Designing a minibinder against a Hymenobacteraceae heme NO-binding domain-containing protein

This site poses a mixed chemical problem: a binder must cover greasy side chains while finding partners for the charged and polar groups beside them. The target is a heme NO-binding domain-containing protein from Hymenobacteraceae, or possibly one domain of it.

Target sequence: MHGFIVLELEKFIMTQYGFTAWNAISKQANAAEISIDANQVYPDAMVFSLVNEAVAYTQTEPDTFLEKFGIALVPNLLKVYKAYIDPAWKTLDILEYTESTMHHTVRTNNPNVTPPVLEITRRSAKTMEIIYRSKRNIPQLGLGIIKGIAAHFGELPRLYITLTPCADEEAYRFDIELST

Starting minibinder, 73 residues: MYDLESEEDRKKKRKKLKKLVKKIEKKIGPSELFKRVKKYLEHYEKGKISYYSAYYRLLDYLEMLDNIEKENQ

The two are predicted to dock like this:
């Protein structure tokens, strides 16, 4: 997992649940002695341990936790990749170019990082299909990111998303529509 | 000239991080949380993390502590 994502996860836990919860969660996840660097790569197992201990401590649903984290991640995600984002783009434009912008940049700078593989089909100005492929199998983080981007542009009230498992065990389909 | 600029640049960065650590100490005192905060300065000095990662994490702590103070007032 890219260190930027790990830093944002730790920030999300601290801001949502406070320092007392963060101390307990990080100790239980064996992450209390580690300082995260944004440009380093960390084992996925460490990230999943943080998530698992956080949901256990807070007694929240894992899918809800991941979706909320995805929403919270977006403001800084968009700042980090600002140079690769056309100022005229809105939600579907950003999603359409995610593989050529954000994922390409992460892979180029950190060859050991494995962001999800996205197959993106823009079907109209208002509709899109995304096939999400990742062995991490956390599509709810992706759902949260899509919602967070829409919120950034004031488009969230018009957003309709369905998330459907594909026949492939490691794939999910997002069907996305922005209503009038 | 790299050695002189690099050493002076590192000195400025260390001073900025120390200033942030002192601000956090004033808010929470000597505590288990503050021991974790101090590790960011130590890990930067040991080359384990970048200046940016240490600086912005310390700003995250300050922002959160400021918000807690506002809510309690």
């Amino acid at each position: 997992m890219h260190g930027f994502i790990v830093l944002e996860l730790e920030k999300f836990i601290m801001t949502q649940y406070g320092f007392t919860a963060w101390n307990a969660i990080s100790k239980q996840a064996n992450a209390a002695e580690i300082s995260i660097d944004a440009n380093q790569v960390y084992p996925d197992a460490m990230v999943f341990s943080l998530v698992n201990e956080a949901v256990a401590y807070t007694q929240t649903e894992p899918d809800t936790f991941l979706e909320k984290f995805g929403i919270a991640l977006v403001p800084n995600l968009l700042k980090v990749y600002k140079a690769y984002i056309d100022p005229a783009w809105k939600t579907l434009d950003i999603l359409e170019y995610t593989e050529s912008t954000m994922h390409h940049t992460v892979r180029t700078n950190n060859p050991n990082v494995t962001p999800p593989v996205l197959e993106i089909t823009r079907r109209s100005a208002k509709t899109m299909e995304i096939i999400y492929r990742s062995k991490r199998n956390i599509p709810q983080l992706g759902l949260g990111i899509i919602k967070g981007i829409a919120a950034h542009f004031g488009e969230l009230p018009r957003l309709y998303i369905t998330l459907t498992p594909c026949a492939d065990e490691e794939a999910y389909r997002f069907d996305i529509e922005l209503s009038t | 000239m790299y050695d002189l600029e690099s050493e002076e640049d590192r000195k400025k960065k260390r001073k900025k991080l120390k200033k942030l650590v002192k601000k956090i100490e004033k808010k929470i005192g000597p505590s288990e949380l503050f021991k974790r905060v101090k590790k960011y300065l130590e890990h930067y000095e040991k080359g384990k993390i970048s200046y940016y990662s240490a600086y912005y994490r310390l700003l995250d702590y300050l922002e959160m502590l400021d918000n807690i103070e506002k809510e309690n007032q």

The target's helices present hydrophobic L7, M14, F19 and W22 alongside charged E10 and K11, while a neighboring loop offers E33, S35 and D37. The binder meets them with its second and third helices and the connecting loop. All structures and outcomes here are computed rather than measured.

Trial 1. Is binding predicted to be preserved in the Y40H/H43E/R57L variant? Result: No, it falls far below the starting design, which remains the current lead. Binder Y40 and H43 originally rest against target S35, while binder R57 forms a salt bridge with target E10 and a hydrogen bond to the L7 backbone. Leucine's side chain can make neither bond, but the variant has no reliable pose and no single change can be blamed.

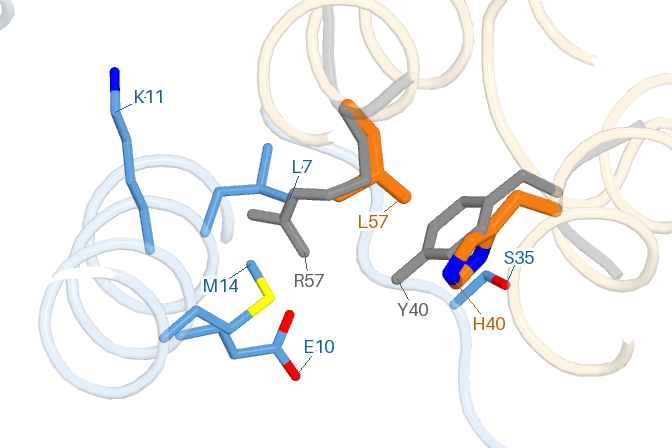
R57L and Y40H, overlaid on the earlier pose near target L7, E10 and S35, with old side chains gray, new ones orange and target residues blue. Only one of the repeated predictions is pictured each time, with dashes for its possible hydrogen bonds; the text goes by what most predictions agree on, which may be fewer bonds.

Trial 2. Would L33D/Y40W/S50N be expected to mature affinity? Result: No, it erodes predicted affinity severely. In the current lead, binder L33 touches target F19, binder Y40 touches target S35, and binder S50 hydrogen-bonds to target D37. The variant cannot be placed with confidence. A charge beside an aromatic ring may contribute, though the changes are not separated.

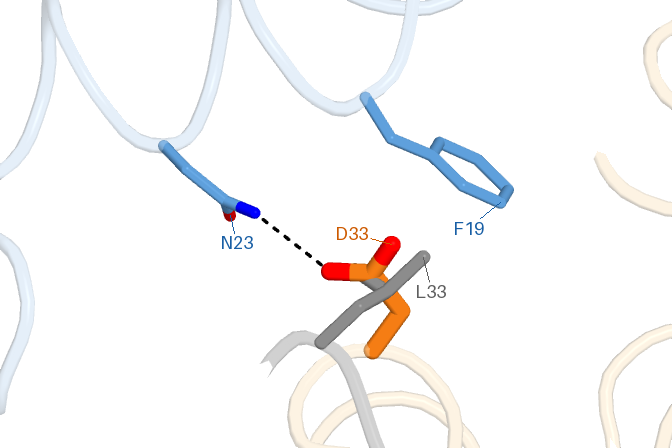
L33D beside target F19 and N23.

Trial 3. With H43E alone, is the modelled binder stronger or weaker? Result: Much weaker. Binder H43, in the second helix, lies against target S35 and hydrogen-bonds to it. Glutamate leaves no dependable pose, perhaps because the acidic target loop repels another negative charge.

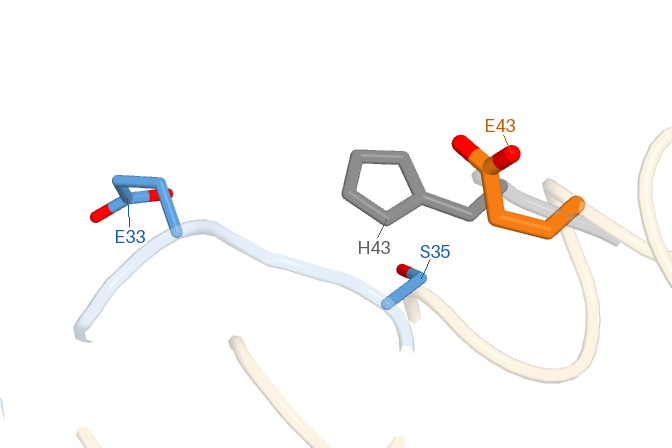
H43E near target E33 and S35.

Trial 4. Is the L33F variant worth pursuing for binding? Result: No, it is predicted to bind far worse. Binder L33 meets target F19 from the second helix. Phenylalanine keeps the position hydrophobic, yet the binder's placement becomes uncertain, and the contacts do not reveal why.

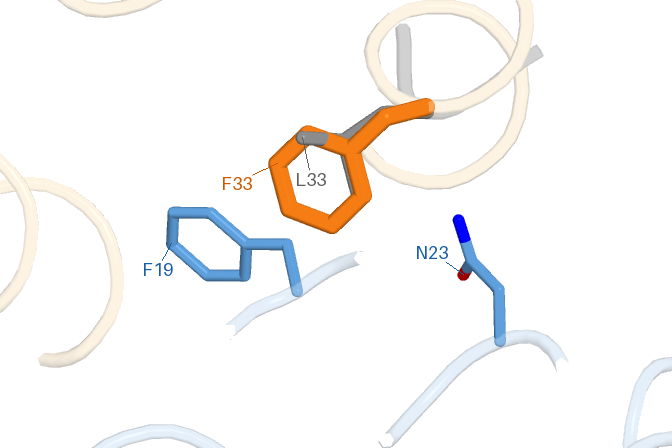
L33F beside target F19 and N23.

Trial 5. Does K48S improve predicted binding? Result: No, it makes it much worse. Binder loop residue K48 hydrogen-bonds to target Q40 through its backbone. Serine could do the same, so this contact does not explain why the variant lacks a convincing pose.

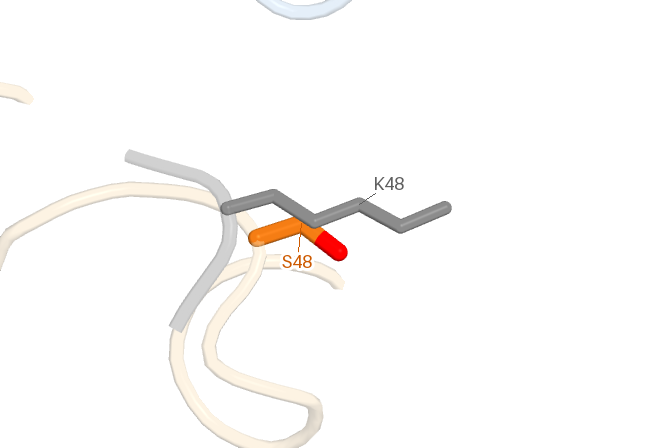
K48S, with no target residue close enough to be drawn.

Trial 6. Does modelled binding survive S50A/D60K/L65I? Result: No, it is greatly reduced, and no trustworthy pose emerges. Alanine removes the hydroxyl that binder S50 offers target D37. Lysine reverses the charge of binder D60, the salt-bridge partner of target K11, and isoleucine reshapes a contact with target F19. Any of these could contribute.

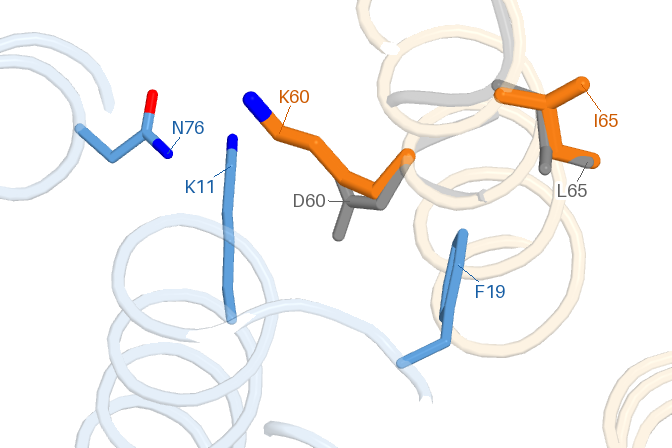
D60K and L65I, overlaid on the earlier pose near target K11 and F19.

Trial 7. Would L33W/S50D/Y61F count as affinity-maturing? Result: No, computed affinity drops steeply. Binder L33 and Y61 originally share target F19, with Y61 also reaching target M14. Replacing binder S50 with aspartate may set like charges together at target D37, but with combined changes and no reliable pose, that is only an inference.

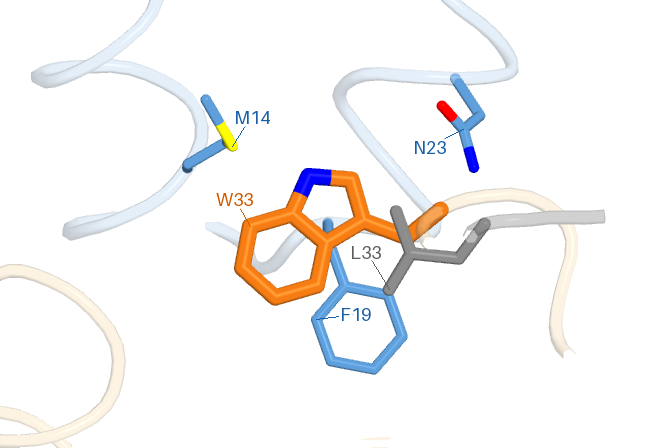
L33W near target M14, F19 and N23.

Trial 8. Would L33W/K48N/M64Q give a stronger or weaker binder? Result: Far weaker, by prediction. Binder M64 lies across target M14, T15 and F19, a largely greasy patch that may suit glutamine poorly. The changes at binder L33, facing target F19, and K48, facing target Q40, could also matter. The new contacts cannot be established.

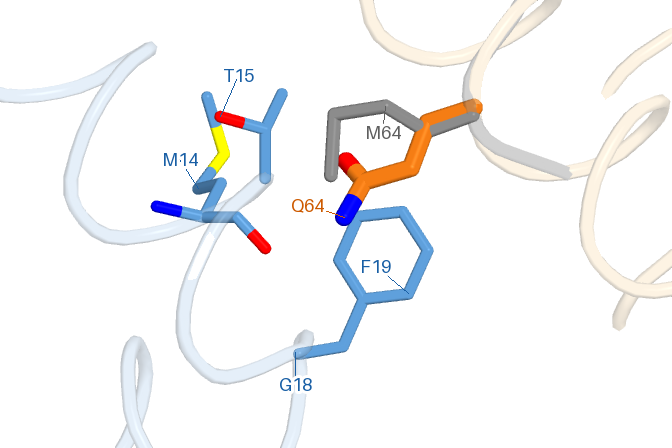
M64Q, overlaid on the earlier pose near target M14, T15 and F19.

Trial 9. Is M64W worth pursuing? Result: Not for binding, which is predicted to be about unchanged. From the third helix, tryptophan keeps contact with target M14 and F19, trades T15 for G18, and hydrogen-bonds to the M14 backbone. Binder E32 and R36 gain contact with target F19 as binder L65 loses it. Gains and losses may cancel, and the change is not kept.

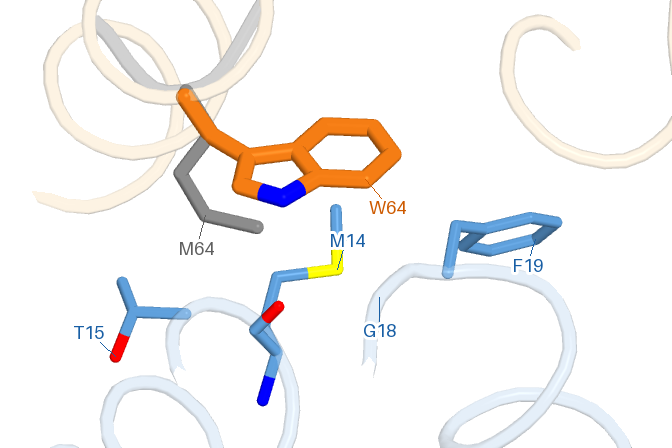
M64W among target M14, T15, G18 and F19.

Trial 10. Does L33I improve computed binding? Result: No, it is roughly neutral. Isoleucine touches target F19 as leucine does, as might be expected from its matching size and greasiness. Binder M64 loses target T15 with little apparent cost. The starting design is still the current lead.

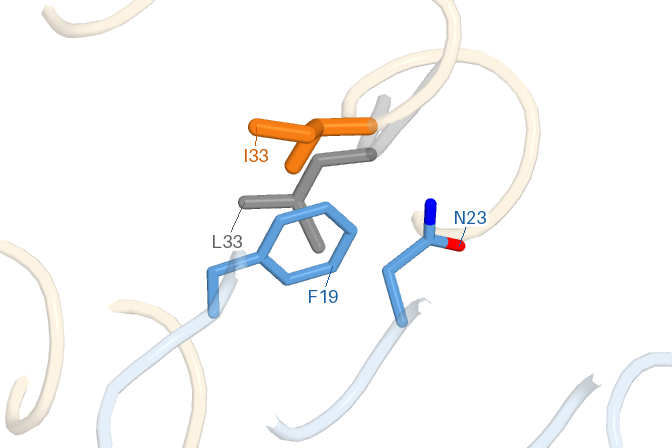
L33I beside target F19 and N23.

Trial 11. Is predicted binding preserved in the L33M variant? Result: Preserved and greatly improved, making this the current lead. Methionine still touches target F19, now joined by binder R36. Binder Y56 gains contact with target L7 and a hydrogen bond to E8, while binder M64 and L65 lose target T15 and F19, respectively. The flexible, unbranched side chain may let both helices settle more favorably.

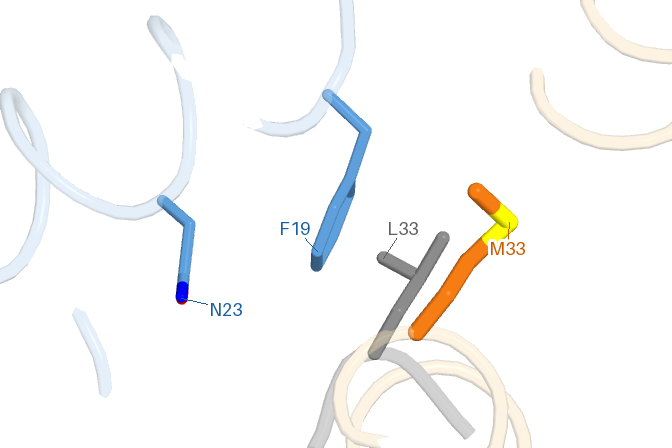
L33M beside target F19 and N23.

Trial 12. Would adding S53Y be considered affinity-maturing? Result: No, it sharply erodes modelled affinity. Binder S53, in the third helix, hydrogen-bonds to target D37 and the A38 backbone. Tyrosine yields no credible pose, probably because its ring is too bulky here and holds the hydroxyl too far out.

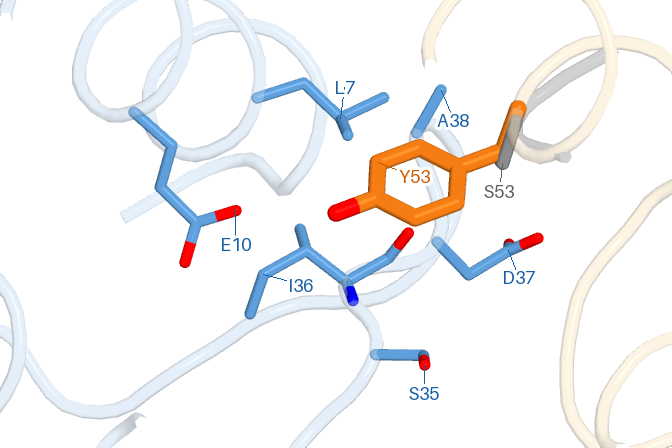
S53Y, overlaid on the earlier pose near target L7, D37 and A38.

Trial 13. If E32V is made, is the expected binding stronger or weaker? Result: Much weaker. Binder E32 leans on target F19 and forms a salt bridge with K27. Valine has neither its charge nor its reach, and either loss might explain why the binder no longer docks convincingly.

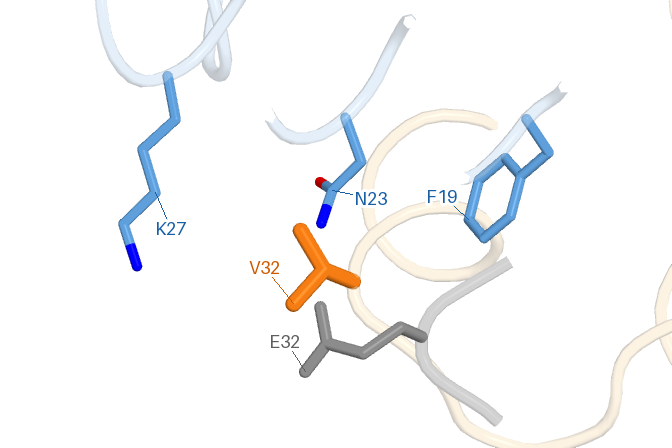
E32V near target F19, N23 and K27.

Trial 14. Is M33Y worth pursuing for binding? Result: No, it is predicted to bind far worse. Binder M33 rests on target F19, whereas the tyrosine variant has no well-defined placement. A rigid ring with a polar tip may fit these surroundings poorly.

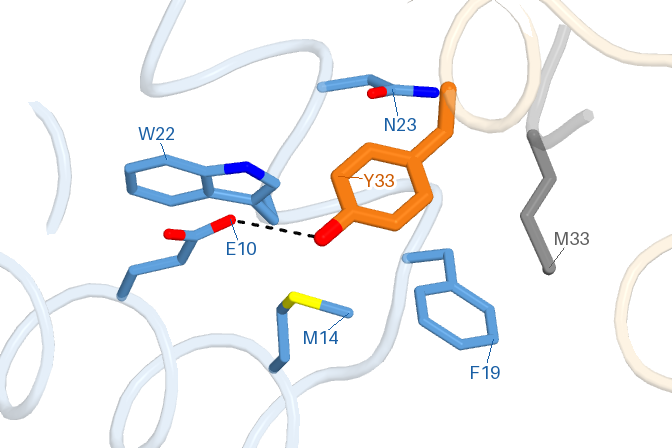
M33Y near target M14, F19 and W22.

Trial 15. Does R36W/R57Y/M64F improve predicted binding? Result: No, it makes it far worse. Binder W36 covers target F19, W22 and A32 but gives up hydrogen bonds to N23 and S26. Binder W36 and Y57 both hydrogen-bond to target E10, which loses its salt bridge, and binder F64 touches target T15 instead of M14 and F19. Salt bridges to target K27 and E33 also vanish, and binder D60 approaches the like-charged target E8. Poorer charge pairing plausibly outweighs the new aromatic contacts.

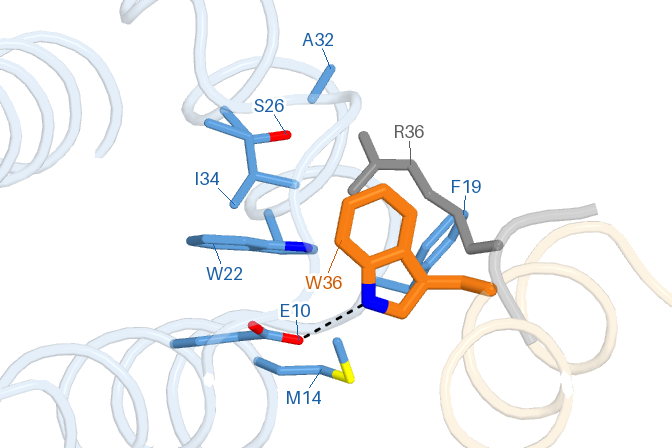
R36W among target E10, F19, W22 and A32.

Trial 16. Is modelled binding preserved in M33F/H43W/S53T? Result: Preserved and improved, and all three changes enter the current lead. Binder F33 reaches target M14 as well as F19. Binder W43 gives up the hydrogen bond to target S35 but spreads across E33, I34 and S35. Binder T53 keeps serine's hydrogen bonds and adds contact with target L7. Binder R36 exchanges its bonds to target N23 and S26 for a salt bridge with E10, contact with W22 and a bond to the A32 backbone, while binder E32 loses target K27. No single change earns the credit, though the contrast with trial 4 suggests that phenylalanine depends on its companions.

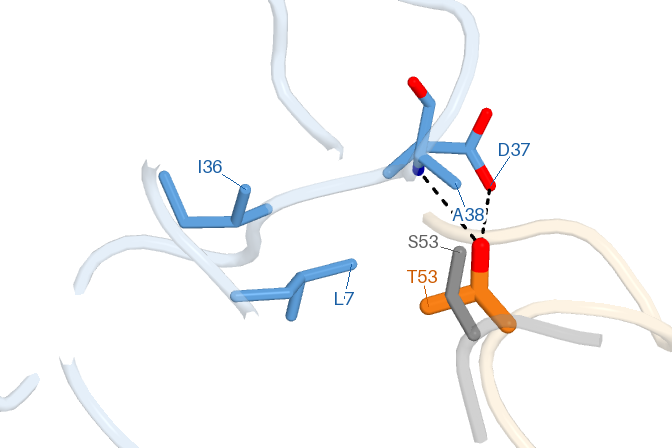
S53T near target L7, I36, D37 and A38.

Trial 17. Would D60N be expected to mature affinity? Result: No, it erodes predicted affinity heavily and is not kept. Binder N60 still touches target K11 but cannot form aspartate's salt bridge. Binder R36 also loses its salt bridge with target E10, returning to N23 and S26, and binder F33 loses target M14. Since asparagine is nearly the same size, the missing charge is the likely cause.

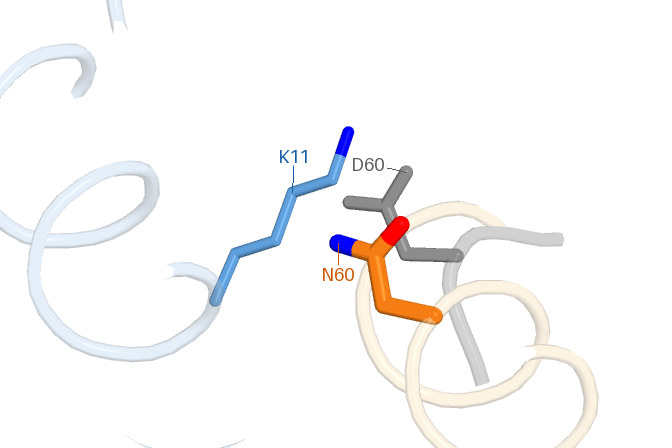
D60N beside target K11.

The best design overall comes from trial 16 and carries L33F/H43W/S53T relative to the start. It is predicted to bind far better than the starting design, with a confidently modelled interface.

Final sequence: MYDLESEEDRKKKRKKLKKLVKKIEKKIGPSEFFKRVKKYLEWYEKGKISYYTAYYRLLDYLEMLDNIEKENQ

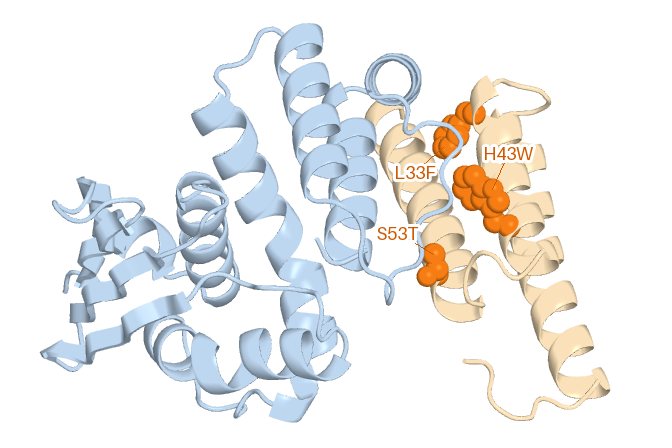
The final complex, with the target pale blue, the binder pale orange and the side chains of L33F/H43W/S53T as orange spheres.

What does this target want from a binder? The predictions favor hydrophobic cover for target M14 and F19, supplied by binder positions 33, 61 and 64. Position 33 is selective, favoring methionine, or phenylalanine when accompanied by W43 and T53. They also favor complementary charges: binder R36 and R57 at target E10, binder K39 at target E33, and especially binder D60 at target K11. Along the target loop, the best model puts small hydroxyl side chains at binder positions 50 and 53 to meet target D37, and a broad ring at binder position 43.

The predictions argue against glutamate at binder position 43, tyrosine at 33 or 53, valine at 32, serine at 48, and removing the charge at 60. Added bulk appears most useful when the charge pairs at target E10 and K11 survive.